The nanobody covered a surface of large ribosomal subunit protein eL27 made up of strands, helical segments and loops, including both ends of the chain. Hydrophobic and aromatic side chains lay there alongside positively charged ones.

Target sequence: MGKFMKPGKVVLVLAGRYSGRKAVIVKNIDDGTSDRPYSHALVAGIDRYPRKVTAAMGKKKIAKRSKIKSFVKVYNYNHLMPTRYSVDIPLDKTVVNKDVFRDPALKRKARREAKVKFEERYKTGKNKWFFQKLRF

Starting nanobody: EVQLVESGGGLVQAGGSLRLFCAASGFTFKDAIDAWLRQAPGKRREWVALIDDDGDKYYAKSVKDRFTISRDNAKNTVSLQMNSLKPEDTAIYFCAKLYFHDGYLTLSWGQGTQVTVSS

Here is the predicted structure of the unmutated complex.
């Protein structure tokens, strides 16, 4: 499990509000903690995916369609399906960490950090598959 | 397009065994990840066993040493041997396949097979 659930690993959410969304492992906790005595992970993921853009579109339309809505959440490993794929999106771990869930303002800052970094990566054209909805 | 059909479910007494089968039809995907998921009444869906594209096997803690996942690429099947069954294993079991198709990460699963473990 530790080999499979490492920071940067892309996972699929299987349960809850964000079921079907892709996320990246920010911090894996293989042995659990006192308050969560099971393997769990902090993830940052995409709630609302960006829309397709073309070179023919104007700057205003491209900017509107490139917006991403992100989330941060802690999941039991059993509710995350690991993939073989990783992304190297640099999230600031002093902002995105487990302590943010104690304070709504910190949680909003963590979501914004993920949003900003995901949008920056999307605009480079790298990791396009990560920014596309999961197909069923 | 991959279609998955599960079979082998049924009613079994606690301590008993069952073997589930998953038949895949359509494209064969070399680099797919195969998994068994389950969903008990009133509970969230969870994975229980997984084979990755390198053939490494992973199990949820609750089923480790009791369940064994196997893959037969020649028959395009995946199976789950379930031993020492407990009432807590009662659930609908789904096989799932995760693969790239047309540049999209694609997840397919079947309709599921019911496993009921009586005390």
């Amino acid at each position: 499990m530790g080999k499979f659930m490492k920071p940067g690993k892309v996972v699929l959410v299987l349960a809850g509000r964000y079921s079907g969304r892709k996320a990246v492992i920010v911090k894996n906790i293989d042995d659990g903690t006192s308050d969560r005595p099971y393997s769990h992970a902090l993830v940052a993921g995409i709630d609302r995916y960006p829309r397709k853009v073309t070179a023919a579109m104007g700057k205003k339309k491209i900017a509107k369609r490139s917006k991403i809505k992100s989330f941060v959440k802690v999941y039991n490993y059993n509710h995350l399906m690991p993939t073989r794929y990783s992304v190297d999106i640099p999230l600031d771990k002093t902002v995105v960490n487990k302590d943010v869930f104690r304070d709504p303002a910190l949680k909003r800052k963590a979501r914004r950090e993920a949003k900003v970094k995901f949008e920056e990566r999307y605009k480079t054209g790298k990791n396009k598959w990560f920014f596309q909805k999961l197909r069923f | 397009e991959v279609q998955l059909v599960e079979s082998g479910g049924g009613l079994v007494q606690a301590g008993g065994s069952l073997r589930l089968f998953c038949a895949a039809s359509g494209f064969t995907f070399k680099d797919a990840i195969d998994a068994w998921l389950r969903q008990a009444p009133g509970k969230r869906r969870e994975w229980v066993a997984l084979i990755d594209d390198d053939g490494d096997k992973y199990y949820a803690k609750s089923v480790k040493d009791r369940f064994t996942i196997s893959r037969d690429n020649a028959k395009n099947t995946v199976s789950l041997q379930m031993n020492s069954l407990k009432p807590e294993d009662t659930a609908i079991y789904f096989c799932a396949k995760l693969y790239f198709h047309d540049g999209y990460l694609t997840l397919s699963w079947g309709q599921g097979t019911q496993v009921t473990v009586s005390s």

All structures and outcomes here were computed, not measured in an experiment. Residues are numbered sequentially along each chain, not by an antibody convention. Each round tested one or two swaps on the working design, the best one so far.

## Round 1: Position 31

Asp31Glu, in the binder's CDR1, improved predicted affinity. Asp31 had formed a salt bridge with target Arg84, whereas the longer glutamate only grazed Arg84 and Tyr85 in this model, so the contacts did not explain the gain. The swap was kept.

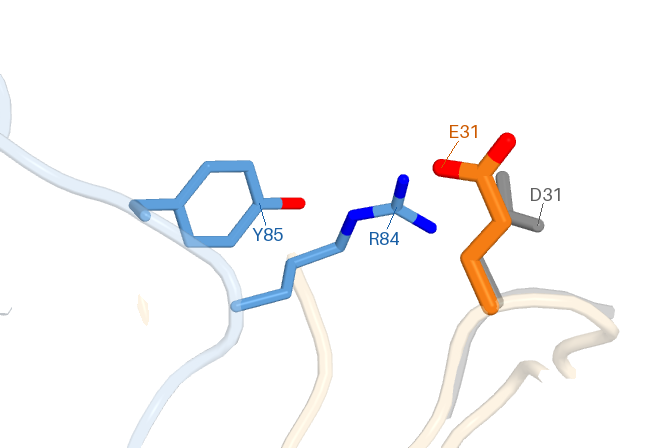
Asp31Glu beside target Arg84 and Tyr85, with the old side chain gray, the new one orange and target residues blue. Throughout, dashed lines are the polar contacts of just the one model drawn; the discussion ignores those that don't recur across predictions.

## Round 2: Position 102

For the Asp102Val variant, modelled binding strength shrank sharply. The CDR3 aspartate had only brushed target Arg135, and valine made no steady contact. So small a contact change left the loss unexplained, though aspartate may have supported the loop's shape. Asp102 stayed.

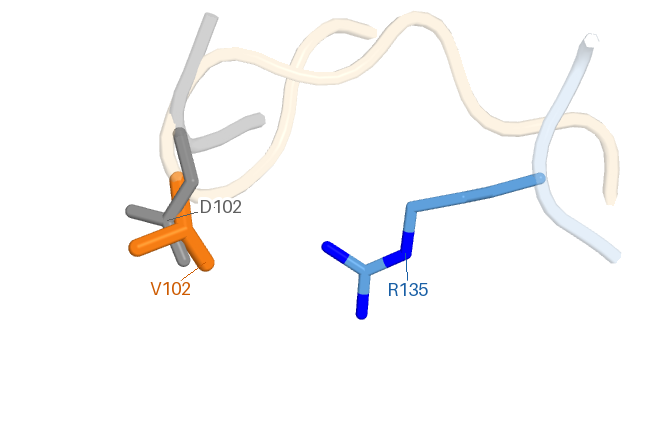
Asp102Val near target Arg135.

## Round 3: Positions 53 and 103

Asp53Phe+Gly103Ala was flagged for a large predicted affinity loss and dropped. Asp53 in CDR2 had made a salt bridge with target Arg84, while Gly103 in CDR3 had grazed target Gln132. The variant could not be placed reliably on the target. Lost charge, added bulk or a stiffer loop could each have contributed.

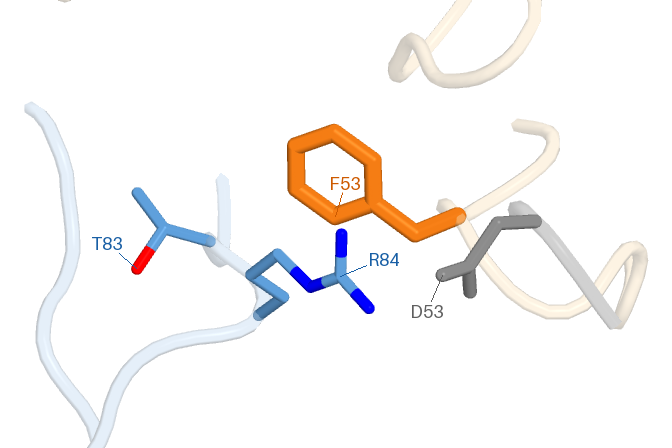
Asp53Phe with target Thr83 and Arg84.

## Round 4: Position 106

In the Thr106Glu variant, computed binding was weaker than in the working design. Both CDR3 side chains rested against target Arg135, and glutamate added a salt bridge to it. The contacts gave no clear reason for the loss, although a salt bridge does not always repay the cost of stripping water from its charges. Thr106 remained.

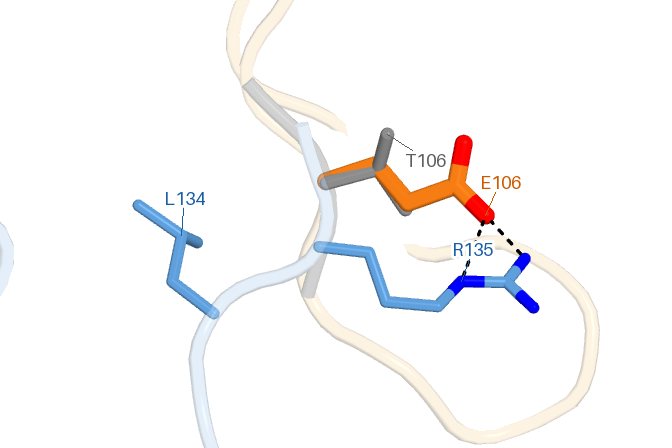
Thr106Glu with target Leu134 and Arg135.

## Round 5: Positions 35 and 100

The Ala35Val+Phe100Leu variant was predicted to engage the target less strongly than the working design did. Val35 in CDR1 made fuller contact with target Met81, but Leu100 in CDR3 scarcely reached target Tyr85 and Trp129, against which phenylalanine had packed. The shorter reach was a plausible cause, though neither swap was tested alone. Both were discarded.

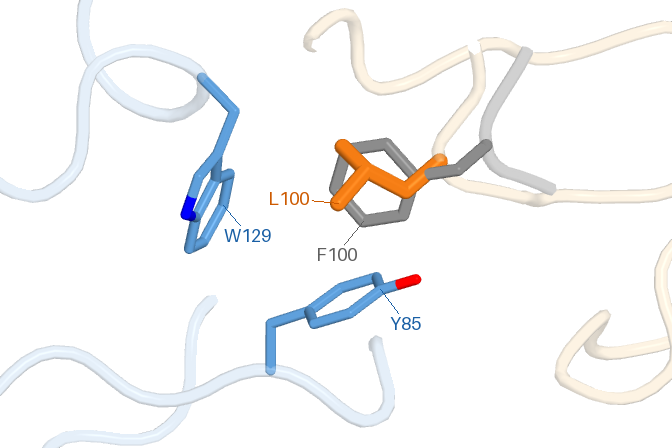
Phe100Leu with target Tyr85 and Trp129.

## Round 6: Positions 106 and 107

Thr106Ser+Leu107Val pushed predicted binding steeply downward. Both CDR3 side chains became smaller: Ser106 kept little contact with target Arg135, and Val107 lost target Met81 while retaining Leu134, Phe136 and the backbone hydrogen bond to Arg135. Binder Trp109 gained contact with target Leu14, apparently too little to offset the thinner packing. The pair was dropped.

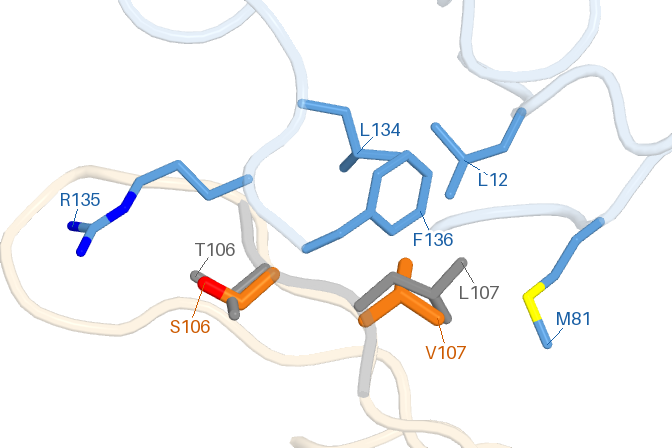
Thr106Ser+Leu107Val with target Leu12, Met81, Leu134, Arg135 and Phe136.

## Round 7: Position 100

Phe100Met improved modelled affinity and joined the working design. Methionine kept the contacts with target Tyr85 and Trp129 that leucine had largely lost, and its long, flexible, sulfur-bearing chain may have fitted those rings better than phenylalanine did. Binder Leu105 also gained contact with Tyr85, but that had happened in two weaker variants too.

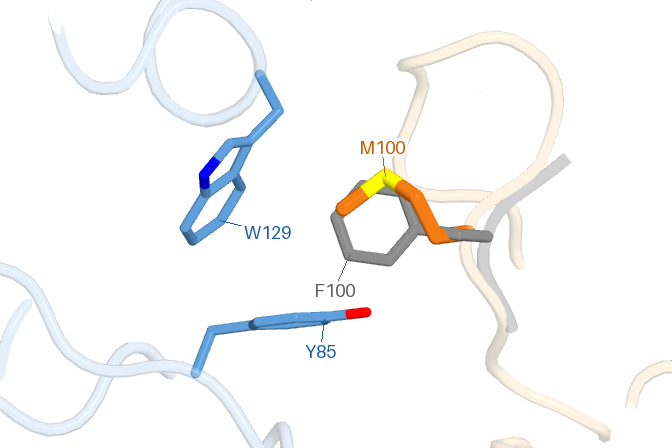
Phe100Met with target Tyr85 and Trp129.

## Round 8: Positions 53 and 98

For the Asp53Glu+Leu98Asn variant, predicted binding strength grew. Glu53 still lay against target Arg84, without the salt bridge. Asn98 in CDR3 kept leucine's contacts with target Leu12, Met81 and Thr83 and added a hydrogen bond to the backbone of Pro82. Among other shifts, the backbone of binder Trp47 gained a hydrogen bond to target Asn78. The new bonds may have helped, but the gain belonged to the pair, and both swaps were carried forward.

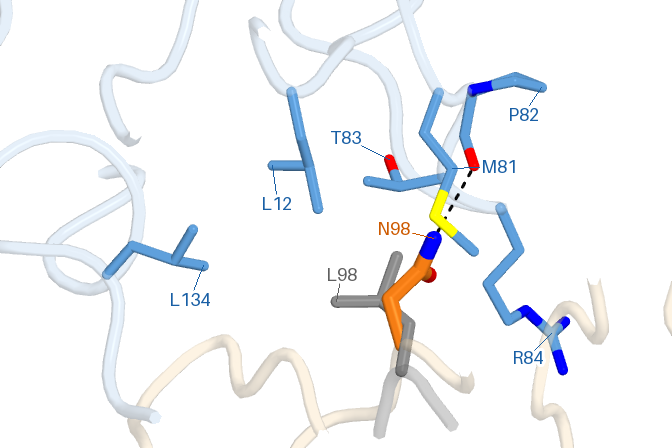
Leu98Asn with target residues including Leu12, Met81, Pro82 and Thr83.

## Round 9: Position 105

Leu105Asp was flagged for a large loss of computed affinity. This CDR3 leucine had touched target Lys22, Thr83, Tyr85, Trp129 and Leu134. Aspartate formed a salt bridge with Lys22 but gave up Thr83 and Trp129, and binder Asn98 lost target Leu12 and Met81. Placing a charge in this largely hydrophobic site probably cost more than the bridge returned. Leu105 stayed.

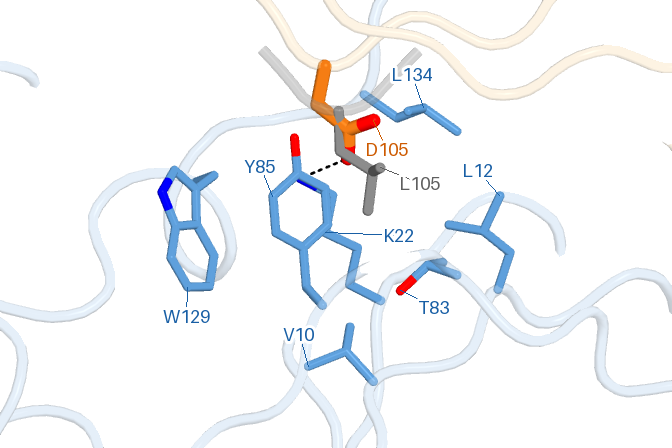
Leu105Asp with target residues including Lys22, Thr83, Tyr85, Trp129 and Leu134.

## Round 10: Position 58

In the Tyr58Trp variant, modelled binding was about as strong as in the working design. The larger CDR2 ring kept target Met1 and Phe4 and also reached Met5 and Tyr77. Phe4 gained contact with binder Asp52 and Asp56 but lost Trp47, so the changes may have cancelled out. Tyr58 was retained.

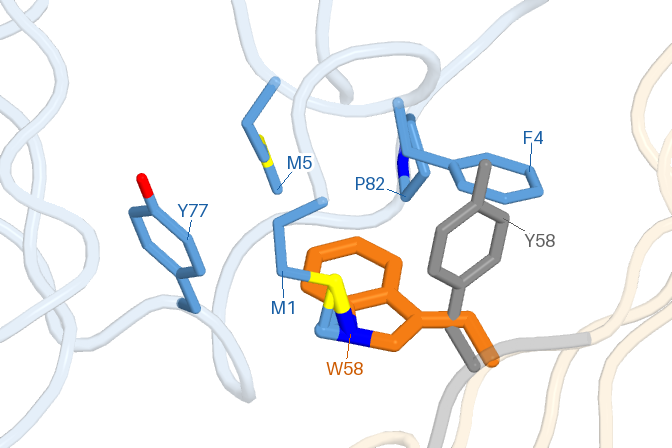
Tyr58Trp with target Met1, Phe4, Met5, Tyr77 and Pro82.

## Round 11: Positions 98 and 100

The Asn98Ile+Met100Phe variant was predicted to engage the target far less strongly than the working design did. Ile98 lost target Thr83 and the hydrogen bond to Pro82, while Phe100 still met target Tyr85 and Trp129. Binder Trp47 also lost its added bond to target Asn78. Since round 7 had favored methionine over phenylalanine, both swaps may have contributed. Neither was kept.

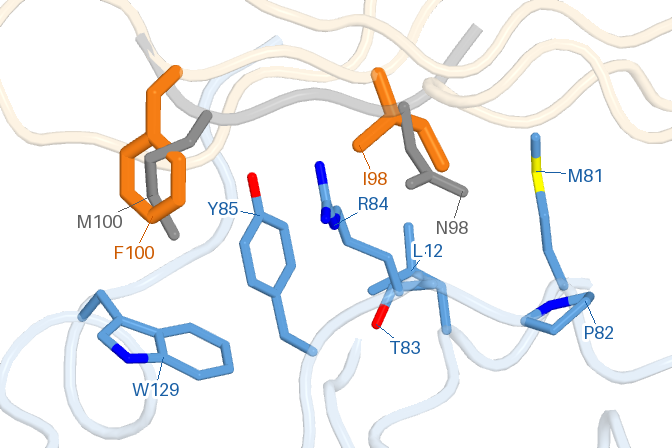
Asn98Ile+Met100Phe with target residues including Pro82, Thr83, Tyr85 and Trp129.

## Round 12: Positions 31 and 56

Glu31Asp+Asp56Asn left predicted binding basically where it was. Glu31 by now formed a salt bridge with target Arg84, and aspartate did the same. Neither residue at CDR2 position 56 touched the target steadily, while binder Arg44 came near the like charge of target Lys73. Glutamate's earlier advantage was not evident in this pairing, which was not adopted.

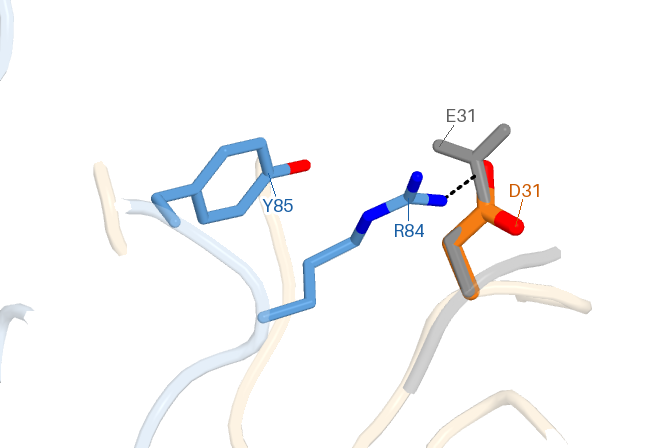
Glu31Asp with target Arg84 and Tyr85.

## Round 13: Position 53

Glu53Ala left computed affinity about the same. Glutamate had leaned on target Arg84 and alanine hardly reached it, suggesting that this contact added little. That hinted, without proof, that Asn98 had mattered more in round 8. Glu53 stayed.

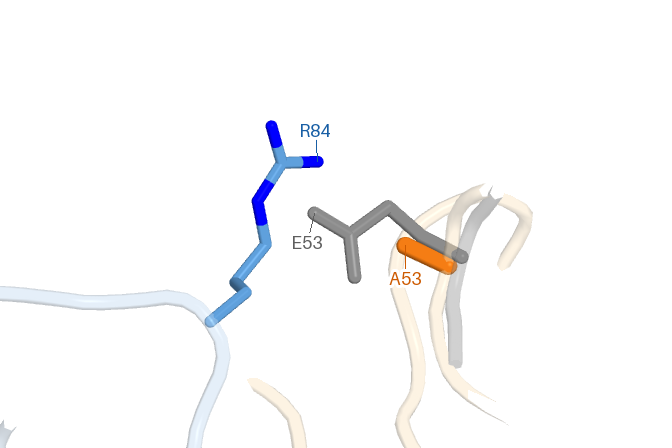
Glu53Ala beside target Arg84.

## Round 14: Position 101

For the His101Asp variant, modelled binding strength held roughly steady. Both residues only grazed target Arg135 from CDR3, and the new negative charge formed no salt bridge, perhaps because it sat too far out. His101 remained.

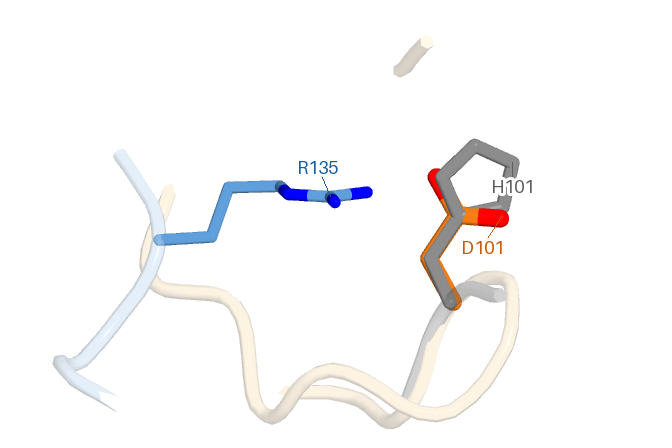
His101Asp near target Arg135.

## Round 15: Position 96

Ala96Leu was flagged for a predicted affinity loss and dropped. Both side chains touched target Met81 from the base of CDR3. With leucine, Met81 gained contact with binder Ile33 and Ala35 but lost Asn98 and Leu107, and binder Trp47 lost a hydrogen bond to target Asn78. The extra bulk seemed to displace well-fitted neighbors.

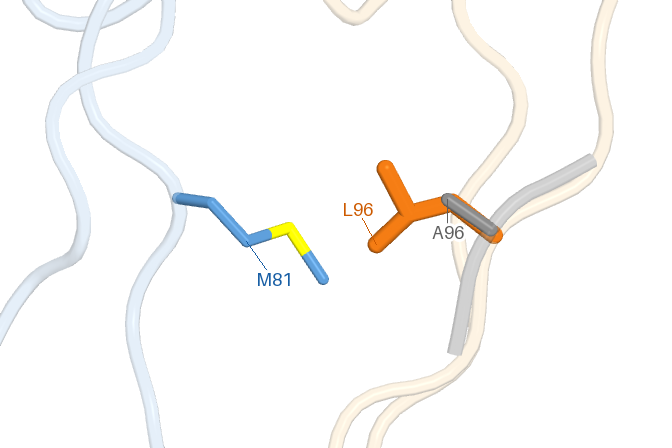
Ala96Leu beside target Met81.

## Round 16: Position 104

In the Tyr104Arg variant, predicted binding roughly matched that of the working design. The CDR3 tyrosine had rested on target Gln132 and Arg135. Arginine hydrogen-bonded to the backbone of target Lys133 but brought its positive charge close to Arg135, effects that may have offset each other. Tyr104 was retained.

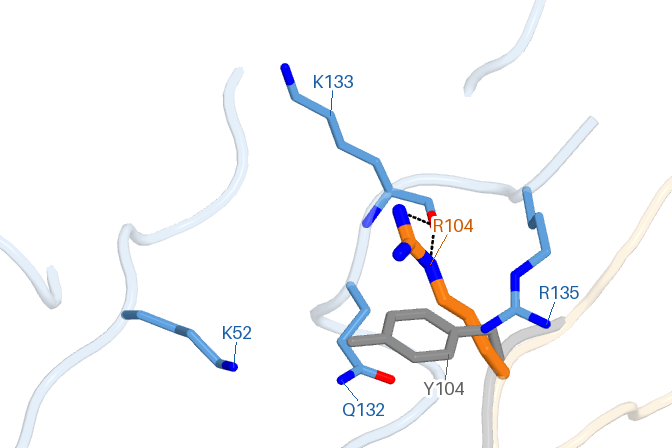
Tyr104Arg with target Lys52, Gln132, Lys133 and Arg135.

## The resulting design

The best design overall carried Asp31Glu+Asp53Glu+Leu98Asn+Phe100Met, and its predicted binding was far better than that of the starting nanobody, with a confidently modelled interface.

Final sequence: EVQLVESGGGLVQAGGSLRLFCAASGFTFKEAIDAWLRQAPGKRREWVALIDEDGDKYYAKSVKDRFTISRDNAKNTVSLQMNSLKPEDTAIYFCAKNYMHDGYLTLSWGQGTQVTVSS

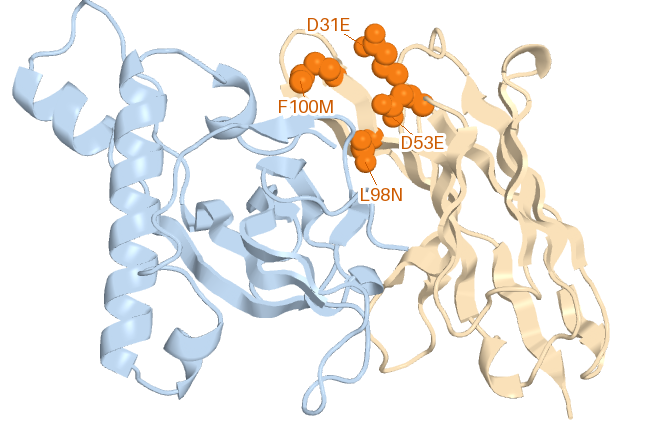
The final complex, with the target pale blue, the binder pale orange and side chains that differ from the start as orange spheres.

## What this target wants

The predictions favored a closely fitted CDR3. Binder Leu105 and Leu107 covered hydrophobic target residues while their backbones hydrogen-bonded to target Arg135. Methionine was preferred at binder position 100, against target Tyr85 and Trp129, and small alanine at 96, against target Met81. The best models also had asparagine at 98, bonded to the backbone of target Pro82, although its effect was never isolated.

Elsewhere in the binder, an acidic residue at 31 paired with target Arg84. Framework Trp47 bonded to the target around Asn78, and framework Trp109 rested on target Phe136, though neither tryptophan was varied. Binder positions 53, 58, 101 and 104 each tolerated a single swap without predicted benefit.

The predictions argued against acidic residues at binder positions 105 and 106, extra bulk at 96, valine in place of Asp102, shrinking 106 and 107 together, and combining Phe53 with Ala103. Despite the target's positive charges, they favored preserving snug packing and backbone hydrogen bonds over adding salt bridges.